The starting design was an 87-residue minibinder that rested its third and fourth helices against leucine-responsive regulatory protein. All structures and binding effects described here are model predictions, and experiments might show something different.

Target sequence: MALELDETDWRILRELQADGRITNIALANRIGLSAPPCLRRVRALEEAGLITRYTALVDEVRLGYGLTAFAMVRLHNQAEADLHAFENRILGWPLVREAYMLSGESDFILKCIARDLQGFQNFVLEELTAAPNVASVKTYLTIRRAKREPGVPISVAGPEGT

Starting binder sequence: GDKLEQLLSLLREVAKERGFPEEIAERMVEELEKRAKRLGAEDPELLLLVAWQVIADVADEFKDSGISQREYFRAFEELHKRFLAAQ

On the binder's third helix, Trp52 nestled among target Leu117, Phe120, Gln121, Val124 and Leu141 and hydrogen-bonded to Thr139. Beside it, binder Leu49 lay against target Leu117 and Leu141, while binder Gln53 hydrogen-bonded to the backbone of a target strand at Thr139 and Leu141. The fourth helix laid Arg70, Phe73, Arg74, Phe76, Glu77 and His80 along the target's mostly helical stretch from Leu117 to Thr129, and its Gln69 reached the strand at Ser136 and Val137. Binder Leu39 and Leu46 both touched target Ile143.

The first mutant, Arg70→Trp + Phe73→Ile, was predicted to weaken binding greatly. Binder Arg70 had hydrogen-bonded to target Thr129 and the backbone of Leu125, while Phe73 had covered target Val124, Leu125 and Thr129. Tryptophan lacks arginine's flexible, charged tip, and isoleucine offers less surface than a phenyl ring. Either loss could have mattered, but the mutant could not be placed reliably on the target, so its contacts were unknown.

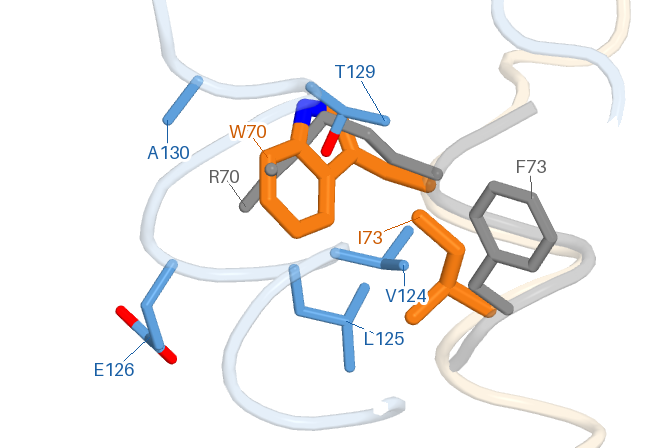
Arg70→Trp + Phe73→Ile laid onto the earlier design's pose, with old side chains in gray, new ones in orange and target residues, including Val124, Leu125 and Thr129, in blue. Each close-up shows one of several predicted models, with close polar atoms joined by dashes; the text counts only contacts that most of the models share.

Trp52→Leu + Lys63→Asn scored below the starting design and gave no dependable binding arrangement. Binder Lys63, in a loop, had only grazed target Glu105, whereas Trp52 had been deeply engaged. Leucine is hydrophobic but cannot reproduce tryptophan's broad ring or its hydrogen bond to target Thr139. That made it the likelier cause, although the edits were not separated.

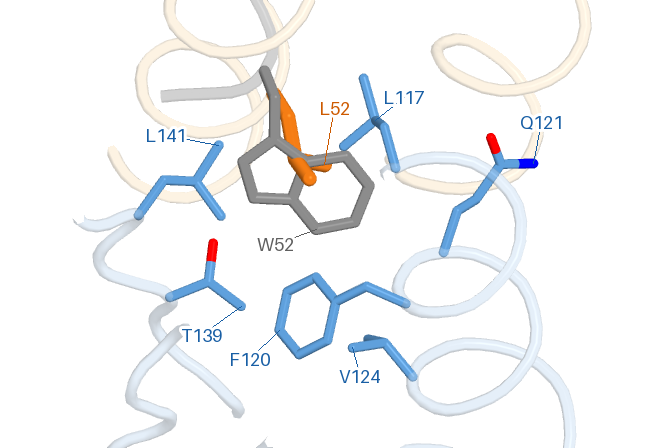
Trp52→Leu among target Leu117, Phe120, Gln121, Val124, Thr139 and Leu141.

With Phe76→Ile + His80→Asn, predicted affinity stayed about the same. The original rings had rested on the target helix around Leu117, Gln118 and Gln121, which their smaller replacements merely brushed. Binder Trp52 also lost touch with target Val124. Meanwhile, binder Asp60 gained a salt bridge to target Lys138 and Phe73 reached target Thr139, perhaps offsetting the losses. The edits were not kept.

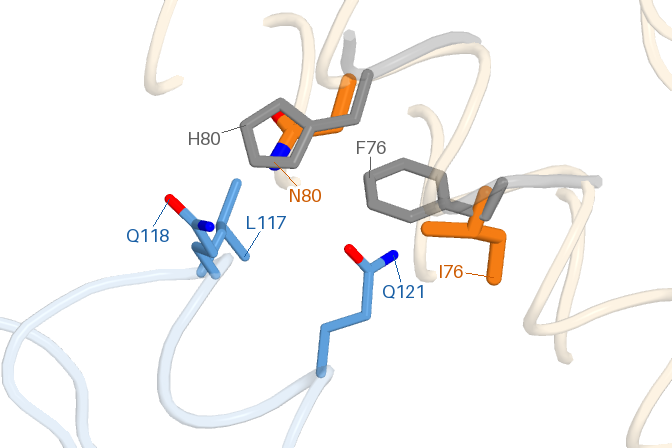
Phe76→Ile + His80→Asn beside target Leu117, Gln118 and Gln121.

Gln69→Phe was predicted to diminish binding. The binder's glutamine had lain against target Ser136 and Val137 and hydrogen-bonded to the Val137 backbone. Exposed backbone on a strand favors a polar partner, and a phenyl ring adds bulk without supplying one. This explanation remained an inference, since the mutant's position on the target was uncertain.

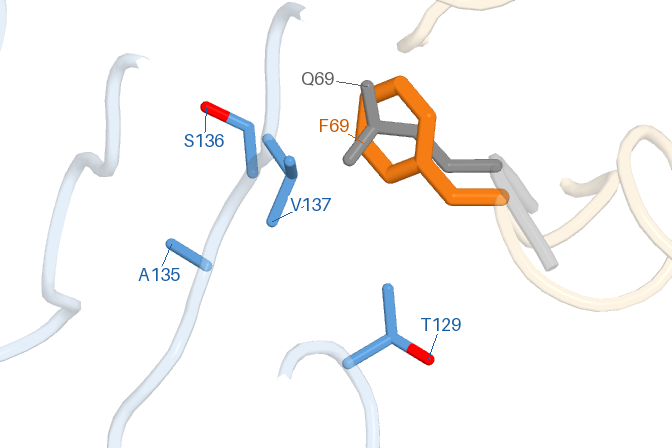
Gln69→Phe near target Thr129, Ala135, Ser136 and Val137.

Phe73→Tyr scored level with the starting design. Tyrosine covered target Val124, Leu125 and Thr129 just as phenylalanine had. The shared ring apparently did the work, with no evident benefit from the added hydroxyl, and phenylalanine stayed.

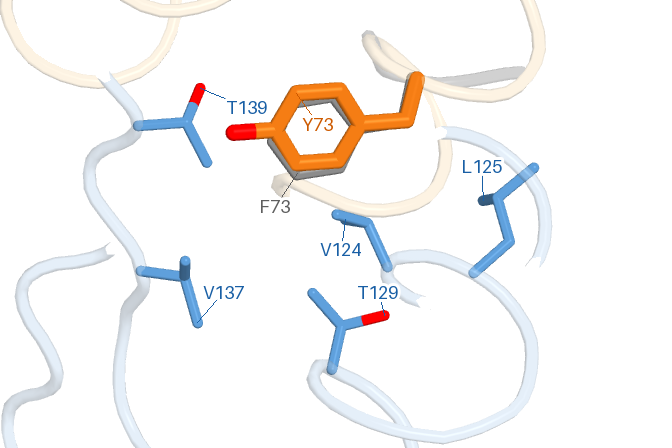
Phe73→Tyr with target Val124, Leu125, Thr129, Val137 and Thr139.

Leu49→Ile + Arg70→His left predicted binding essentially unchanged. Binder Ile49 held on to target Leu141 but lost Leu117, and His70 only skimmed target Leu125 and Thr129, without arginine's hydrogen bonds. The salt bridge between binder Asp60 and target Lys138 appeared again and may have compensated. Neither edit was carried forward.

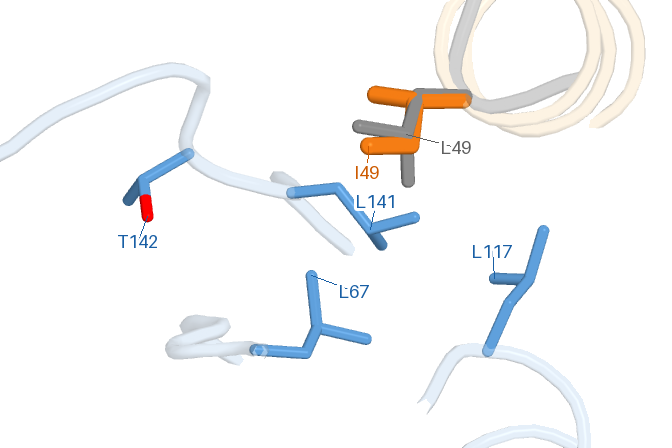
Leu49→Ile near target Leu67, Leu117, Leu141 and Thr142.

Lys63→Arg made no appreciable difference to predicted affinity. The binder's lysine had been at the fringe of target Glu105, and arginine found no stable partner despite carrying the same positive charge. The starting design remained the best design so far.

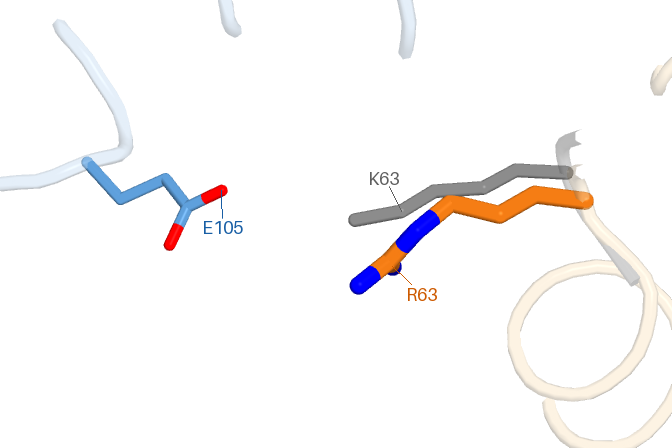
Lys63→Arg shown with target Glu105.

Lys63→Arg + Gln69→Ser was predicted to strengthen binding. This time binder Arg63 formed a salt bridge with target Glu105, while Ser69 preserved the contact with target Ser136 and the hydrogen bond to the Val137 backbone. Binder Asp60 also paired with target Lys138 and Arg70 settled against target Leu125, although binder Leu39 left target Ile143. Because Lys63→Arg had made no difference alone, the gain appeared to need serine, by itself or together with arginine. A shorter side chain making the same backbone bond may have let nearby residues fit more closely. With both edits, this became the best design so far.

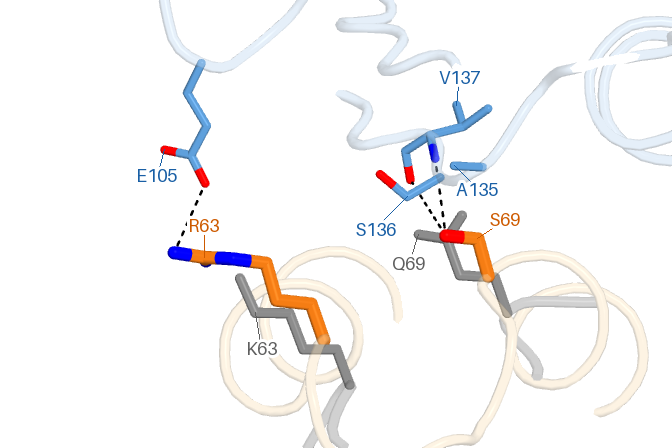
Lys63→Arg + Gln69→Ser with target Glu105, Ala135, Ser136 and Val137.

Trp52→Phe + Ser69→Asn scored far below that new design, and no trustworthy complex emerged. Phenylalanine lacks the ring nitrogen with which tryptophan could bond to target Thr139, while asparagine needs more room than serine beside target Ser136 and Val137. This mutant alone could not show how much each edit cost.

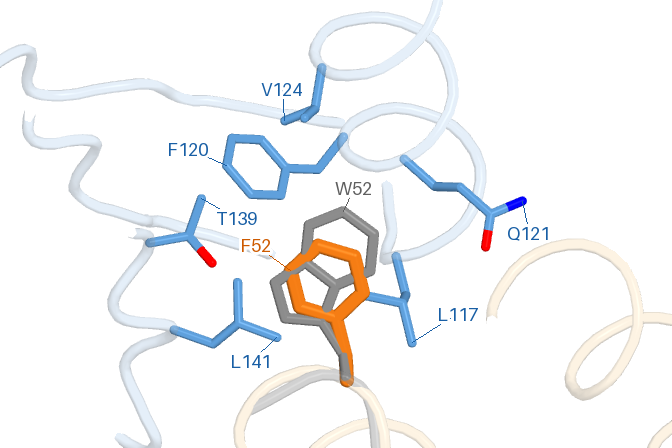
Trp52→Phe among target Leu117, Phe120, Gln121, Val124, Thr139 and Leu141.

After Leu49→Phe + Arg70→Thr, predicted affinity decreased. A rigid ring may have crowded the spot where binder Leu49 had met target Leu117 and Leu141, and threonine was probably too short to replace arginine at target Leu125 and Thr129. With the mutant's placement in doubt, neither idea could be checked.

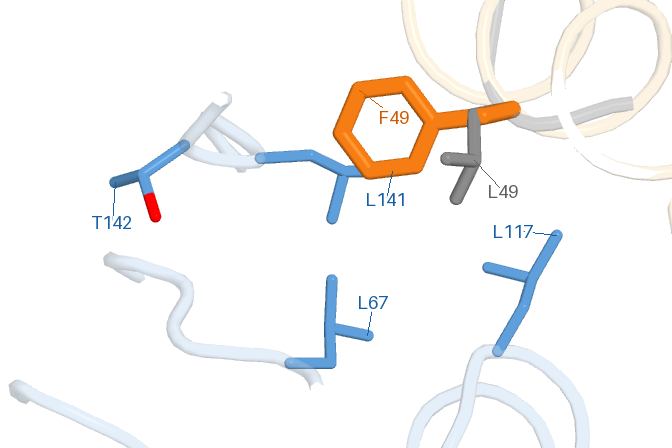
Leu49→Phe laid onto the earlier design's pose, near target Leu67, Leu117, Leu141 and Thr142.

Asp60→Ser + Arg70→Met was predicted to diminish binding sharply and yielded no reliable fit. Serine has no charge with which to sustain the salt bridge to target Lys138. Methionine resembles arginine's long stem but cannot donate its hydrogen bonds to target Leu125 and Thr129. Giving up these polar attachments together plausibly explained the drop, though their separate shares were unknown.

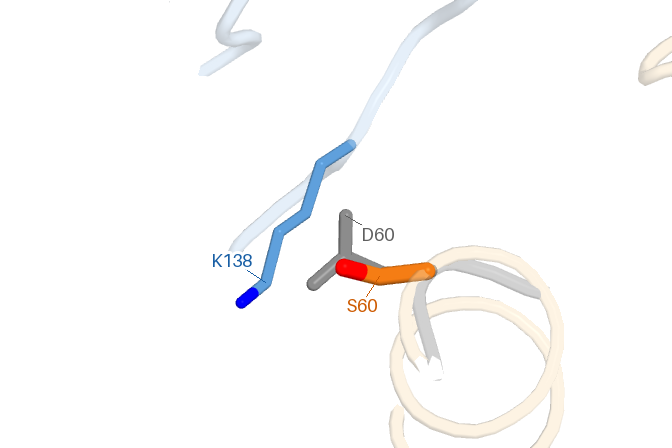
Asp60→Ser laid onto the earlier design's pose, beside target Lys138.

Arg63→Tyr + Ser69→Leu scored below the best design so far, with its contacts unresolved. Tyrosine removed the positive charge that had paired with target Glu105, and leucine's side chain could not hydrogen-bond to the backbone of target Val137. The result agreed with Gln69→Phe in suggesting that hydrophobic bulk suited binder position 69 poorly, although the loop edit may also have contributed.

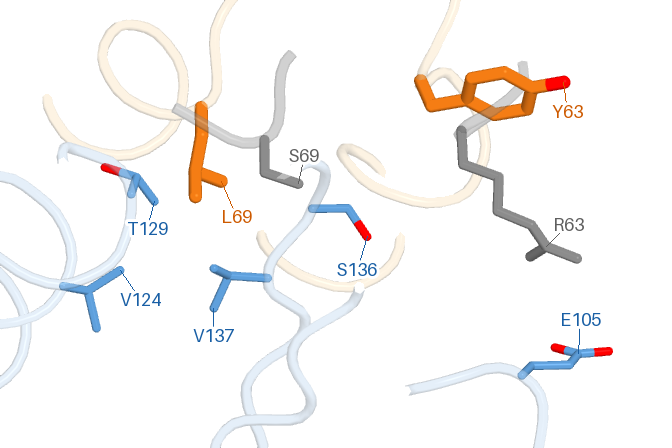
Arg63→Tyr + Ser69→Leu with target Glu105, Val124, Thr129, Ser136 and Val137.

Trp52→Phe on its own caused a large decrease in predicted affinity. This edit was therefore enough to account for the earlier result with Ser69→Asn, leaving asparagine's effect undetermined. No convincing bound structure was obtained, but an aromatic ring alone evidently did not suffice. The site between target Leu117, Phe120, Val124 and Leu141 probably favored tryptophan's particular shape, along with its hydrogen bond to Thr139.

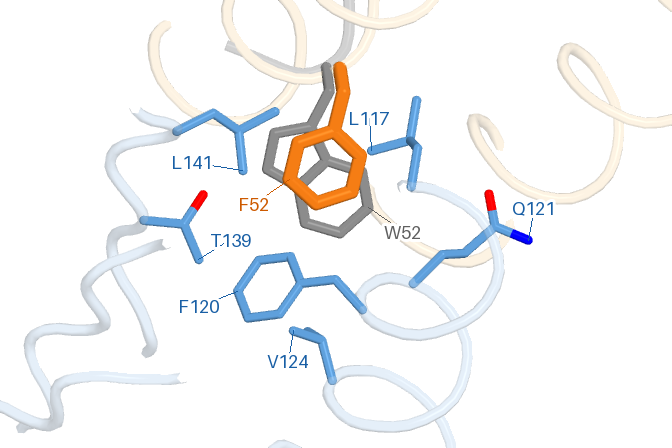
Trp52→Phe surrounded by target Leu117, Phe120, Gln121, Val124, Thr139 and Leu141.

Ala56→Ser was predicted to boost binding greatly. Alanine, one turn along the binder's third helix from Trp52, had made only glancing contact with target Thr139. Serine hydrogen-bonded to both the side chain and the backbone of that threonine. Because a hydroxyl can both donate and accept, it probably satisfied these polar groups with very little added bulk. Binder Arg63 now lay near the similarly charged target Arg74, but any repulsion was apparently outweighed. The edit was carried forward.

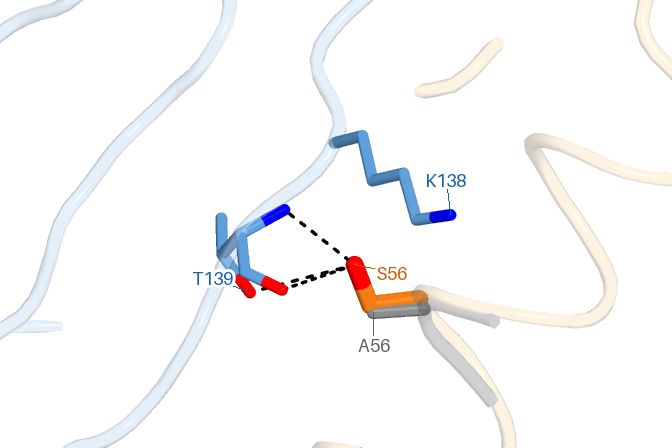
Ala56→Ser beside target Lys138 and Thr139.

Ala36→Gly + Leu46→Glu scored above the design that had just gained Ser56. Binder position 36 lay in the second helix and position 46 in the third, where leucine had by now lost its initial contact with target Ile143. Neither position engaged the target consistently before or after these edits, so the contacts did not explain the gain. Both edits were kept in the best design so far.

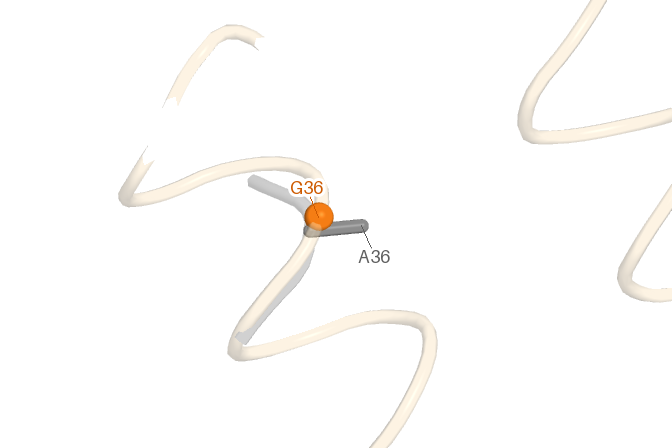
Ala36→Gly in the binder, with no target residue close enough to be drawn.

Arg70→Lys + His80→Arg was predicted to weaken binding severely. Binder Arg70 had spread over target Leu125, Thr129 and Ala130, hydrogen-bonding to Thr129 and the Leu125 backbone. Lysine kept the charge but merely leaned on Thr129. At binder position 80, arginine stayed against target Gln118 and traded histidine's hydrogen bond to target Gln121 for one to Gln118. The losses at position 70 looked larger, yet histidine had been tolerated there in an earlier pair, so lysine could not be assigned the whole effect. Both edits were discarded.

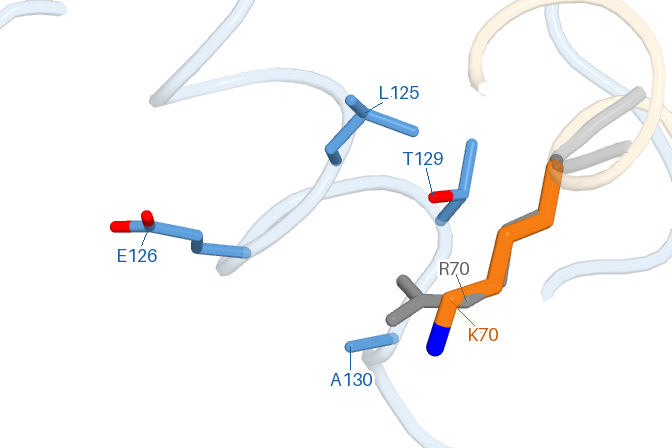
Arg70→Lys near target Leu125, Glu126, Thr129 and Ala130.

The best design overall carried Ala36→Gly + Leu46→Glu + Ala56→Ser + Lys63→Arg + Gln69→Ser. It scored far above the starting design, and its interface was predicted with confidence.

Final binder sequence: GDKLEQLLSLLREVAKERGFPEEIAERMVEELEKRGKRLGAEDPEELLLVAWQVISDVADEFRDSGISSREYFRAFEELHKRFLAAQ

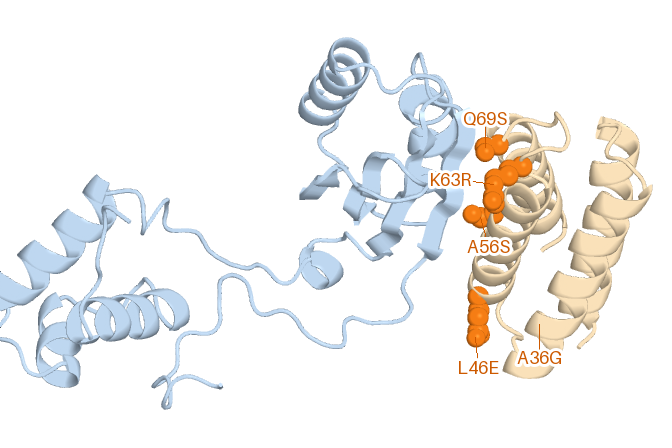
The whole final complex, with the target in pale blue, the binder in pale orange and the side chains that differ from the start as orange spheres.

Against this target, the predictions favored a binder that covered the hydrophobic surface and hydrogen-bonded to the adjoining strand. Binder Trp52 anchored the hydrophobic side, supported by Leu49 on target Leu117 and Leu141 and by an aromatic ring at position 73, either phenylalanine or tyrosine, on target Val124 and Leu125. Along the strand, binder Gln53, Ser56 and Ser69 supplied polar partners for the target backbone at Val137, Thr139 and Leu141. The small hydroxyl at position 56 gave the clearest predicted gain from a single edit.

Around that center, the favored design kept an acidic Asp60 opposite target Lys138 and a long hydrogen-bond donor, Arg70, at target Leu125 and Thr129, although both were edited only in pairs. Binder positions 76 and 80 tolerated smaller side chains, and the salt bridge from Arg63 to target Glu105 did not persist in the final complex. The predictions argued most clearly against replacing Trp52, even with phenylalanine, and against putting a bulky hydrophobic side chain at position 69. They also suggested caution in giving up the polar contacts at positions 60 and 70.